# Designing a nanobody against a Pam3 plug gp18 domain

The target is the cyanophage baseplate Pam3 plug gp18 domain-containing protein from Acetobacteraceae.

Target sequence: MIQIPLIPTPSQTMNVVLNQQSYRLDLYQRSTGLYLNLWRNSAMIVSGALCQNKNPIIHASYLGIGGDLLFIDTLGNDDPRYDGLGSRFILVFIAAGEKQ

Starting nanobody, numbered sequentially along the chain: QVQLVESGGGLVQAGGSLRLSCAASGSISSINVMGWYRQAPGKERELVAAITSDGSSNYADSVKGRFTISRDNAKNTVYLQMNSLKPEDTAVYYCNFLNIAFRGGPVAADRYWGKGTPVTVSS

A model of the two together, with the target as the first chain:
């Protein structure tokens, strides 16, 4: 389980290494919530997924990643918003083989 | 289970400094959040500062520039350096530990509280 560093802005794009493979991750705030895109090379493998507290983002959308992404509200039980990213709302990756 | 041991409170004159410590022991995950909340008489408990296991910190606006949170991951210990203390900083300071665990099901976010450490800032 690893934490992905975030900054508290309405829009950000970053390269992340998940399960030893490189991806591009977009986060963007809308009035209805925080949304995530995930790219492998030039292919968008997750498009506009709504980010929710403790709810896996990828599910079965792309099994090649070998895990899932989710947000944790460290102060309460709210869904993530841009102004709390990186401190209140943290993004974690859990590899499929990481179970105890 | 996580156990918390707080130290470092007391009485200090305005403009002075105190350093709080909180040591965590037990079943500690690699992703966790440590910090302090405070509660003055007649007020709600409020966040003072928090720091993630990766070193990302968050401060209440009222303490920015005066308080510094830090942690020693080898000792599972968090520190709050409180400088330029004011009478309005008088409160009971509670260590807080959030353990983010994955046990073959939904992610568990287990929260633990210290007993509290009184801090009194006299004018």
């Amino acid at each position: 389980m690893i934490q992905i560093p975030l900054i508290p802005t309405p829009s950000q794009t970053m390269n992340v290494v998940l399960n030893q493979q490189s991806y591009r991750l977009d986060l963007y705030q809308r009035s209805t919530g925080l949304y995530l895109n995930l790219w492998r090379n030039s292919a968008m493998i997750v498009s506009g997924a709504l980010c929710q507290n403790k709810n896996p983002i990828i599910h079965a959308s792309y099994l090649g990643i070998g895990g899932d992404l989710l947000f944790i509200d460290t102060l309460g039980n709210d869904d993530p918003r841009y102004d709390g990213l990186g401190s209140r709302f943290i993004l974690v990756f859990i590899a499929a083989g990481e179970k105890q | 289970q996580v156990q918390l041991v707080e130290s470092g409170g007391g009485l200090v004159q305005a403009g002075g400094s105190l350093r709080l410590s909180c040591a965590a022991s037990g079943s500690i995950s690699s992703i966790n959040v440590m910090g302090w909340y405070r509660q003055a008489p007649g007020k709600e408990r409020e966040l003072v500062a928090a720091i993630t296991s990766d070193g990302s910190s968050n401060y209440a606006d009222s303490v920015k520039g005066r308080f510094t949170i830090s942690r020693d991951n080898a000792k599972n210990t968090v520190y709050l350096q409180m400088n330029s203390l004011k009478p309005e900083d008088t409160a009971v300071y509670y260590c807080n530990f959030l353990n983010i665990a994955f046990r073959g099901g939904p992610v568990a976010a287990d929260r633990y509280w210290g007993k509290g450490t009184p801090v009194t800032v006299s004018s």

Every structure and binding effect described here was computed, and none was measured.

## CDR3 and its neighboring loops

The first variant paired D54S in the nanobody's CDR2 with F102N in CDR3. D54 had grazed target Q3, while F102 rested on target I94. Predicted affinity was higher, and this became the incumbent, the design to beat. S54 formed a hydrogen bond with Q3 and N102 kept the I94 contact. The new bond may have helped, but neither substitution was tested alone.

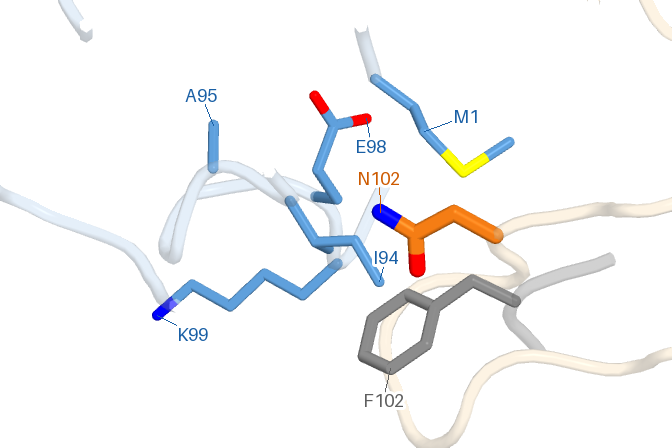
F102N beside target M1, I94 and E98, with the old side chain in gray, the new one in orange and target residues in blue. Each close-up shows one of several predicted models, with close polar atoms joined by dashes; the description keeps to bonds found in a majority of the models.

Next came L98N and R103F, both in CDR3. L98 lay against target T74, whereas R103 had no lasting contact. The pair was predicted to destabilize the complex severely, and no reliable binding pose emerged. Losing leucine's nonpolar contact is a plausible cause, though R103F may have contributed.

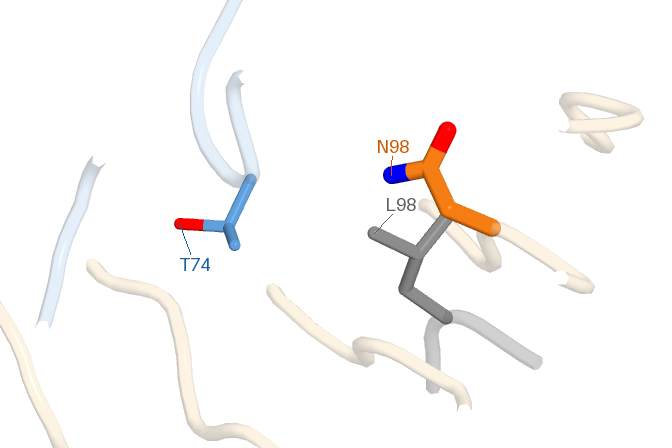
L98N and target T74.

I31P changed a CDR1 isoleucine that nestled against target M1, I2, Q3 and V92. It was computed to be highly unfavorable, leaving the nanobody without a convincing placement. Proline has less reach and restricts the backbone, either of which could spoil the fit against the target's N-terminal strand.

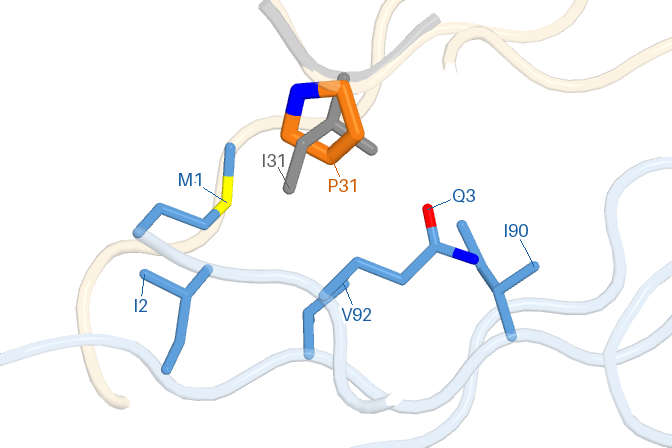
I31P near target M1, I2, Q3 and V92, with the variant overlaid on the earlier design's pose.

T52L, N102L and A109L were introduced together. T52 had brushed target S87 and I90, N102 sat on I94, and A109 only just reached K54. This combination was predicted to boost binding and became the incumbent. L52 settled onto S87 and I90, L102 touched E98 as well as I94, and L109 lay against K54 and I72. The leucines probably covered surface that the smaller residues had left exposed.

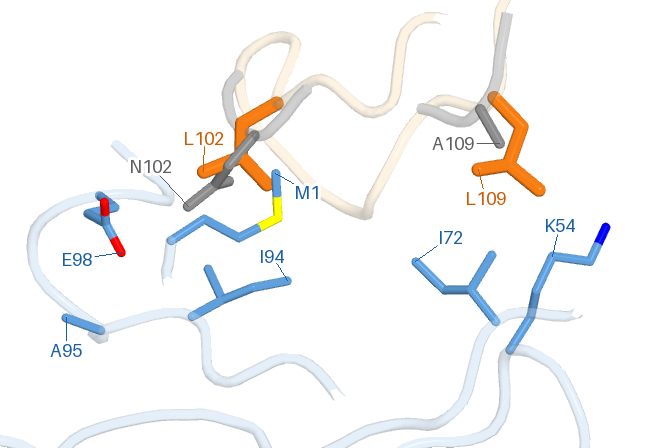
N102L and A109L among target K54, I72, I94 and E98.

I100W enlarged a CDR3 residue that contacted target M1 and I72. The prediction was that it would be very harmful, and no dependable pose was found. Tryptophan is hydrophobic too, but its broad, rigid ring may not fit a space that suits isoleucine.

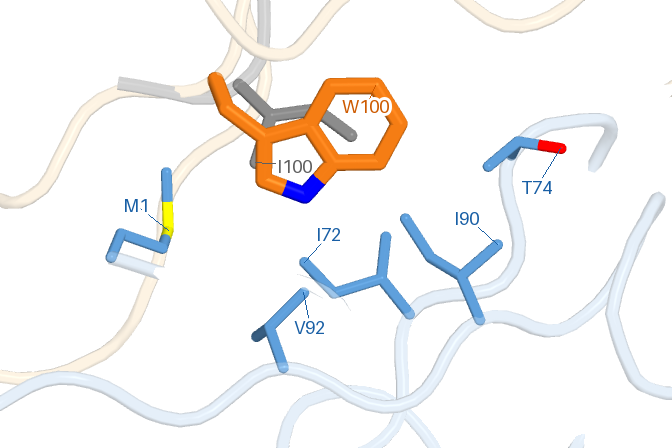
I100W near target M1 and I72, with the variant superimposed on the earlier design's pose.

Another variant combined I31R, S56N and G104R. I31 covered target M1, I2 and Q3, S56 hydrogen-bonded to the backbone of G86, and G104 skimmed K99 and Q100. Predicted affinity was far lower, and the nanobody shifted. R31 formed a salt bridge with target E98, N56 met Q3, and R104 found no stable partner.

In the new pose, binder Y37 reached target T74 and L75 and binder L52 traded S87 for M1, while binder V33 and L47 lost their hold on T74 and L75. The new contacts apparently could not make up for the original arrangement.

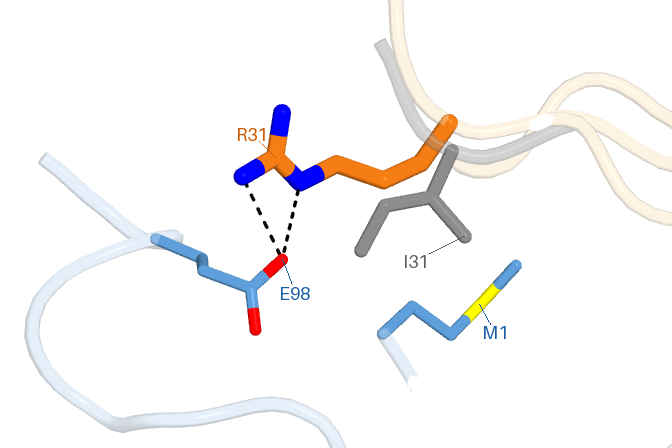
I31R with target M1 and E98, the old binder overlaid on the new pose.

## Around the target's L75 and S87 loops

N58S and L98Q were tried as a pair. N58 made glancing contact with target L75, S87 and R88, and L98 leaned on T74. The result was computed to be unfavorable. Q98 hydrogen-bonded to the T74 backbone, but S58 merely brushed S87. Binder V107 gained target I72, while binder L47 lost L75. A hydrogen bond may be poor compensation for nonpolar packing here, since polar groups must shed water to form it.

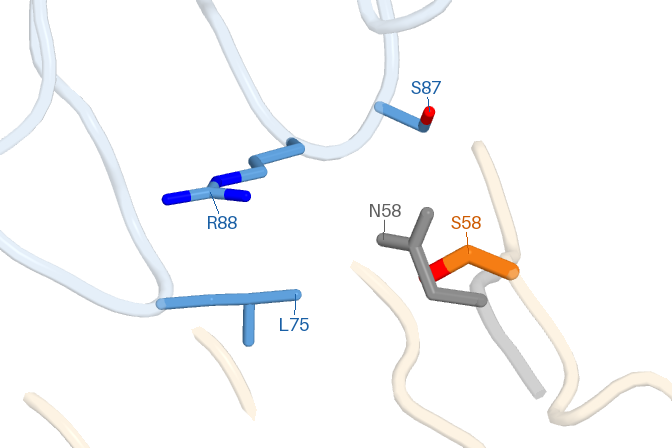
N58S beside target L75, S87 and R88.

N58L replaced the same asparagine, with its light touch on target L75, S87 and R88. This single substitution was predicted to stabilize the complex and was carried forward in the new incumbent. L58 packed against all of those residues. Leucine is close to asparagine in size, so the gain likely came from presenting a nonpolar surface to L75 and the hydrocarbon parts of its neighbors.

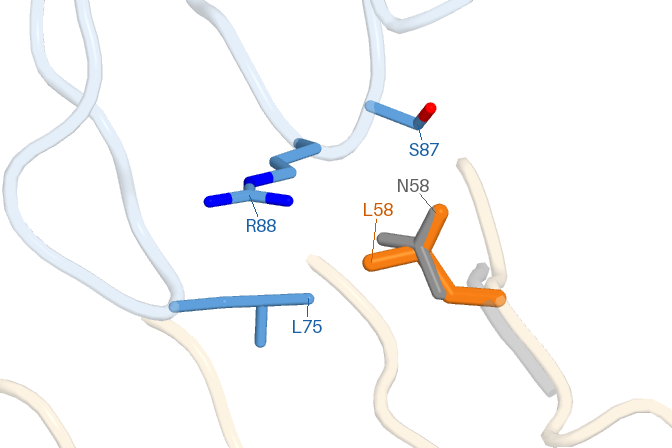
N58L next to target L75, S87 and R88.

S54T added a methyl group to a serine that by now only grazed target Q3. It was predicted to be harmless but no real help, so the incumbent stayed. T54 touched Q3 just as lightly, suggesting that the extra methyl had little to engage.

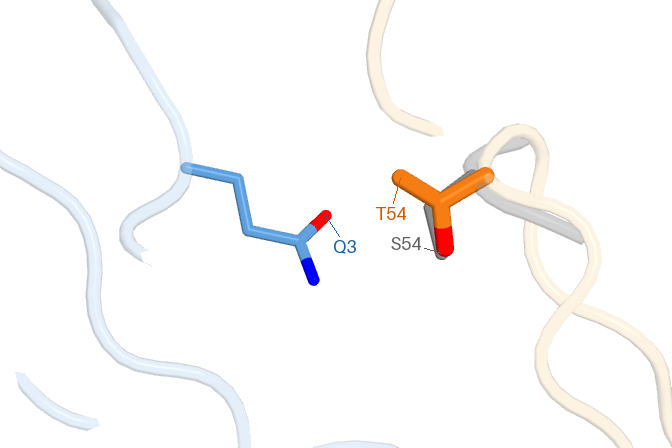
S54T and target Q3.

L58W arrived with L102E. L58 sat on target L75, S87 and R88, and L102 on M1, I94 and E98. Together they were predicted to diminish binding. W58 kept the same partners, and binder L52 and P106 picked up target I90 and L70, respectively. E102 touched M1 and I94 and hydrogen-bonded to the M1 backbone, but it also brought a negative charge close to target E98. Repulsion is a reasonable explanation, although the tryptophan's effect cannot be separated out.

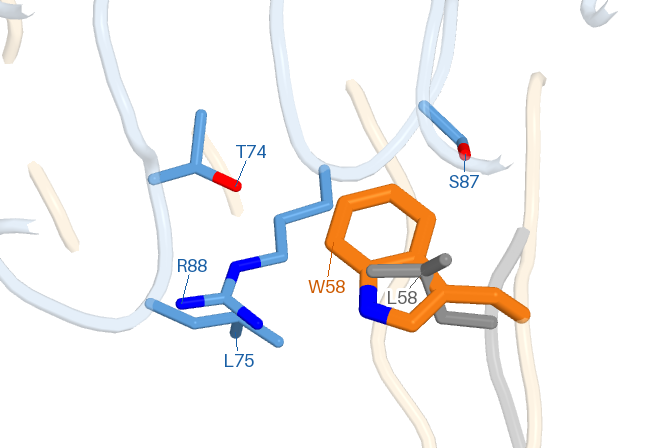
L58W among target T74, L75, S87 and R88.

## The target's N-terminal strand and T74

I31A and G104W made one side chain smaller and another larger. I31 packed against target M1, I2 and Q3, while G104 scarcely reached K99. The variant was predicted to destabilize the complex greatly. Neither new residue held a consistent contact, and the pose moved. Binder R111 gained a hydrogen bond to the target's D73 backbone, but binder L52, S56 and L98 lost S87, G86 and T74, respectively. Alanine may be too short to anchor CDR1, though W104 could share the blame.

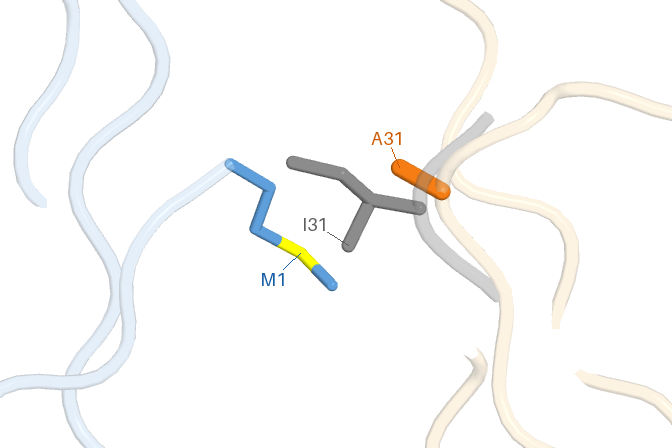
I31A and target M1, with the old binder placed on the new pose.

I31S, L52F and S57E followed. I31 lay along the target's first residues, L52 rested on target S87, and S57 brushed it. Predicted affinity dropped steeply. In a displaced pose, F52 still contacted S87, but S31 hardly reached M1 and E57 had no regular partner. Binder S56 lost its bond to G86, and binder L58 came away from L75 and S87. The loss of I31 is again a suspect, without being isolated.

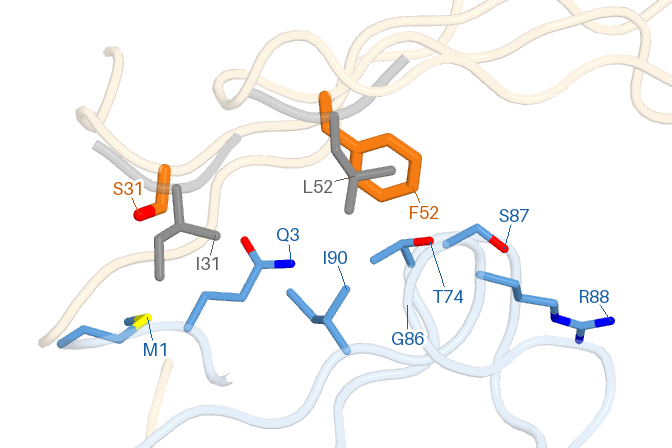
L52F and I31S near target M1, Q3, G86 and S87.

L98S, on its own, changed the leucine lying against target T74. It was predicted to be harmful. S98 made no persistent contact, and binder L109 switched from target I72 to T74. Along with the asparagine and glutamine variants, this suggested that position 98 benefits from a nonpolar side chain long enough to reach T74.

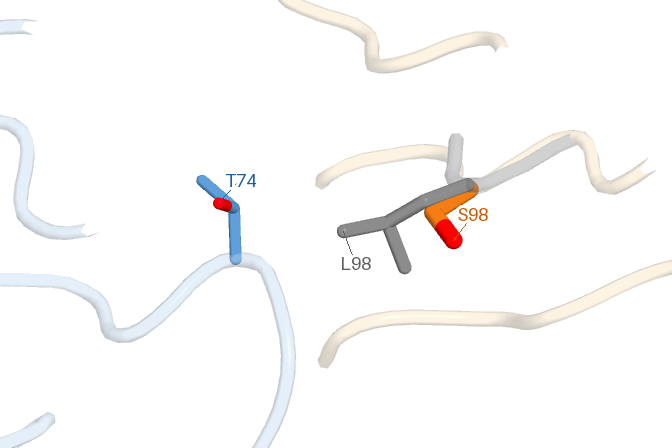
L98S beside target T74.

## The CDR3 base and the CDR2 contacts

A108S, L109A and D110E altered consecutive CDR3 residues. Only L109 had firm contacts, with target K54 and I72. The trio was computed to be unfavorable. S108 and E110 remained unengaged, while A109 lost I72 and just skimmed K54, making the shortened side chain the likeliest cause.

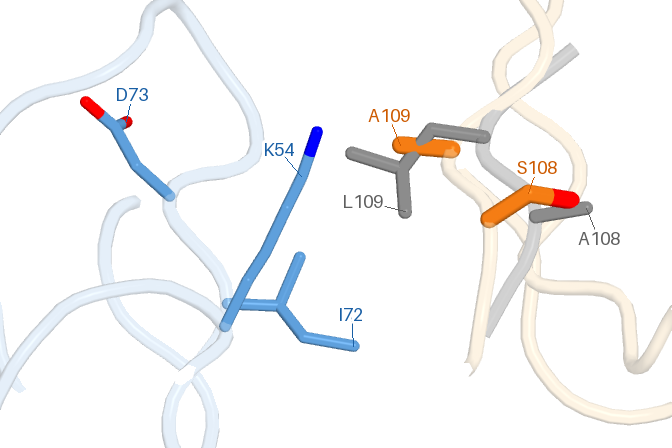
L109A and A108S near target K54, I72 and D73.

R111Y replaced an arginine that hydrogen-bonded to the backbone of target T74. This was predicted to diminish binding drastically, and the model could not settle on a trustworthy pose. Tyrosine can also donate a hydrogen bond, but its stiff ring probably cannot reproduce the reach and geometry of arginine.

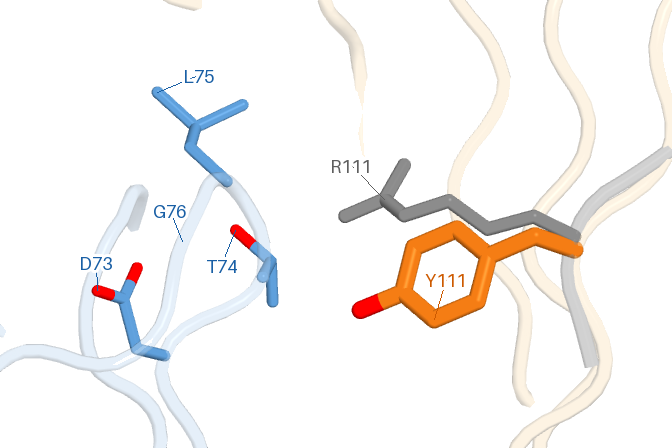
R111Y near target D73, T74, L75 and G76, with the variant overlaid on the earlier design's pose.

S56D changed the CDR2 serine bonded to the backbone of target G86. Predicted affinity was much lower. The nanobody shifted, D56 bonded to the backbone of target Q3 instead, and binder I31 lost its Q3 contact. Serine's hydroxyl can donate a hydrogen bond, whereas aspartate's carboxylate cannot. Asparagine can, but it too had appeared in a displaced pose, so small size may also matter.

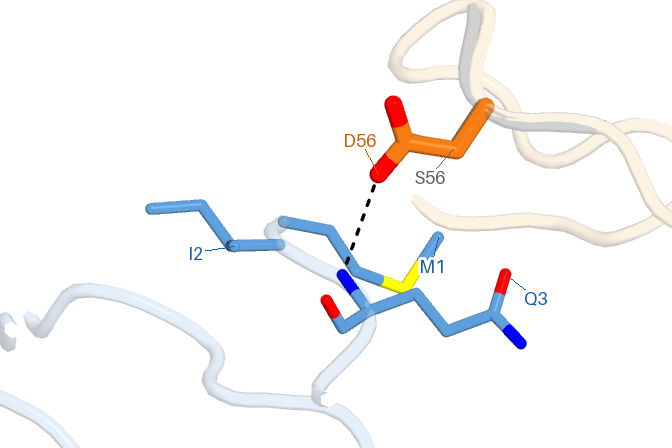
S56D near target M1, I2 and Q3, with the old binder superimposed on the new pose.

I31K and L98Y exchanged the residues covering target M1, I2 and Q3 on one side and T74 on the other. The pair was predicted to be extremely harmful and yielded no credible pose. A charge at 31 and a bulky ring at 98 could each have disrupted packing.

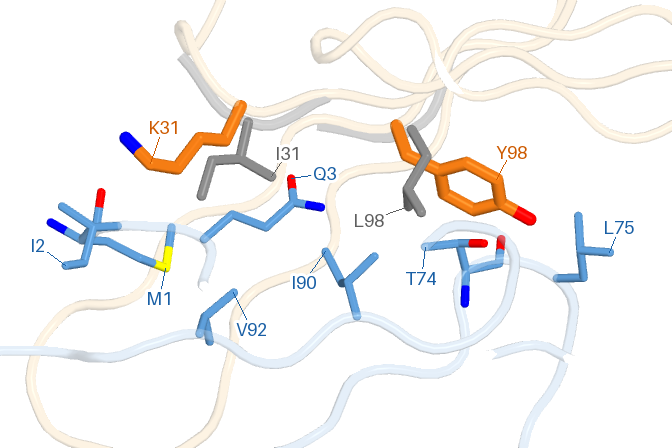
I31K and L98Y near target M1, I2, Q3 and T74, with the variant placed on the earlier design's pose.

L109A was then tested alone, trimming the leucine that met target K54 and I72. It was predicted to destabilize the complex. A109 retained only a faint touch on K54. This substitution was therefore enough to cause a loss without changes at 108 and 110, probably because alanine cannot reach I72.

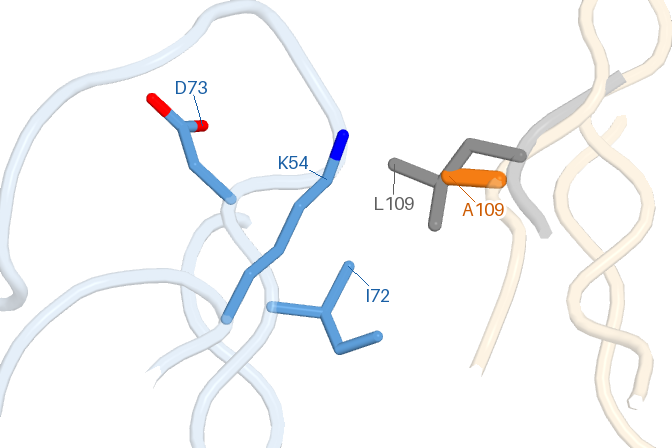
L109A beside target K54, I72 and D73.

L52A shortened the CDR2 leucine resting on target S87. Predicted affinity was lower. A52 only grazed G86, binder S56 lost its hydrogen bond to that residue, and binder I100 lost target M1. L52 thus seems to support neighboring contacts as well as making its own.

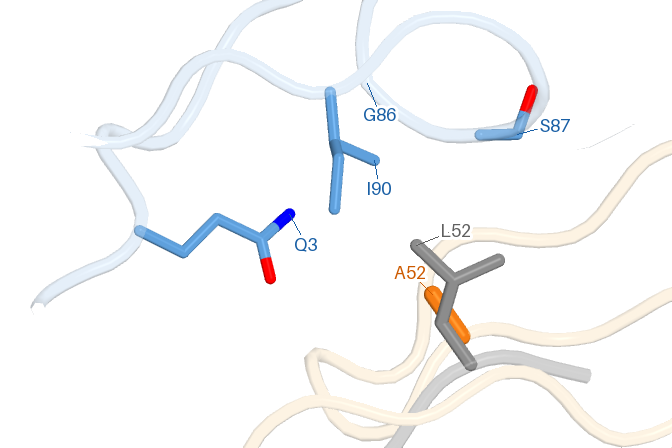
L52A near target Q3, G86, S87 and I90.

## What this target wants from a binder

The best design overall was the incumbent established by N58L. It differed from the start by T52L, D54S, N58L, F102L and A109L, and had a confidently modelled interface and much higher predicted affinity.

Its sequence: QVQLVESGGGLVQAGGSLRLSCAASGSISSINVMGWYRQAPGKERELVAAILSSGSSLYADSVKGRFTISRDNAKNTVYLQMNSLKPEDTAVYYCNFLNIALRGGPVALDRYWGKGTPVTVSS

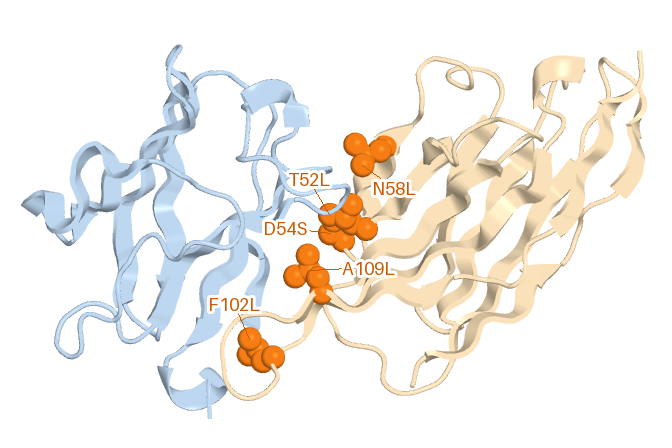
The whole final complex, with the target in pale blue, the binder in pale orange and side chains that differ from the start as orange spheres.

The predictions favor medium-sized aliphatic side chains across most of this interface. Binder I31 covered target M1, I2 and Q3, I100 met M1 and I72, and L98 rested on T74. Leucine also suited position 52 against target S87, position 58 against L75, S87 and R88, and position 109 against K54 and I72. L102 fitted against M1, I94 and E98, though its benefit was never isolated. Binder V33, L47 and V107 added packing on T74, L75 and the L70/I94 patch, respectively, but were not varied.

The favored polar anchors were binder S56 and R111, which hydrogen-bonded to the target backbone at G86 and T74. Position 54 accepted serine or threonine about equally.

The predictions argue against replacing I31, shrinking the leucines at 52, 98 or 109, putting aspartate at 56, or introducing large aromatic rings at 100 or 111. More tentatively, they discourage a negative charge at 102, near target E98. Variants that gained a hydrogen bond or salt bridge while giving up established packing repeatedly had lower predicted affinity, so the favored approach is to keep the anchors and fill out light contacts with nonpolar side chains of modest size.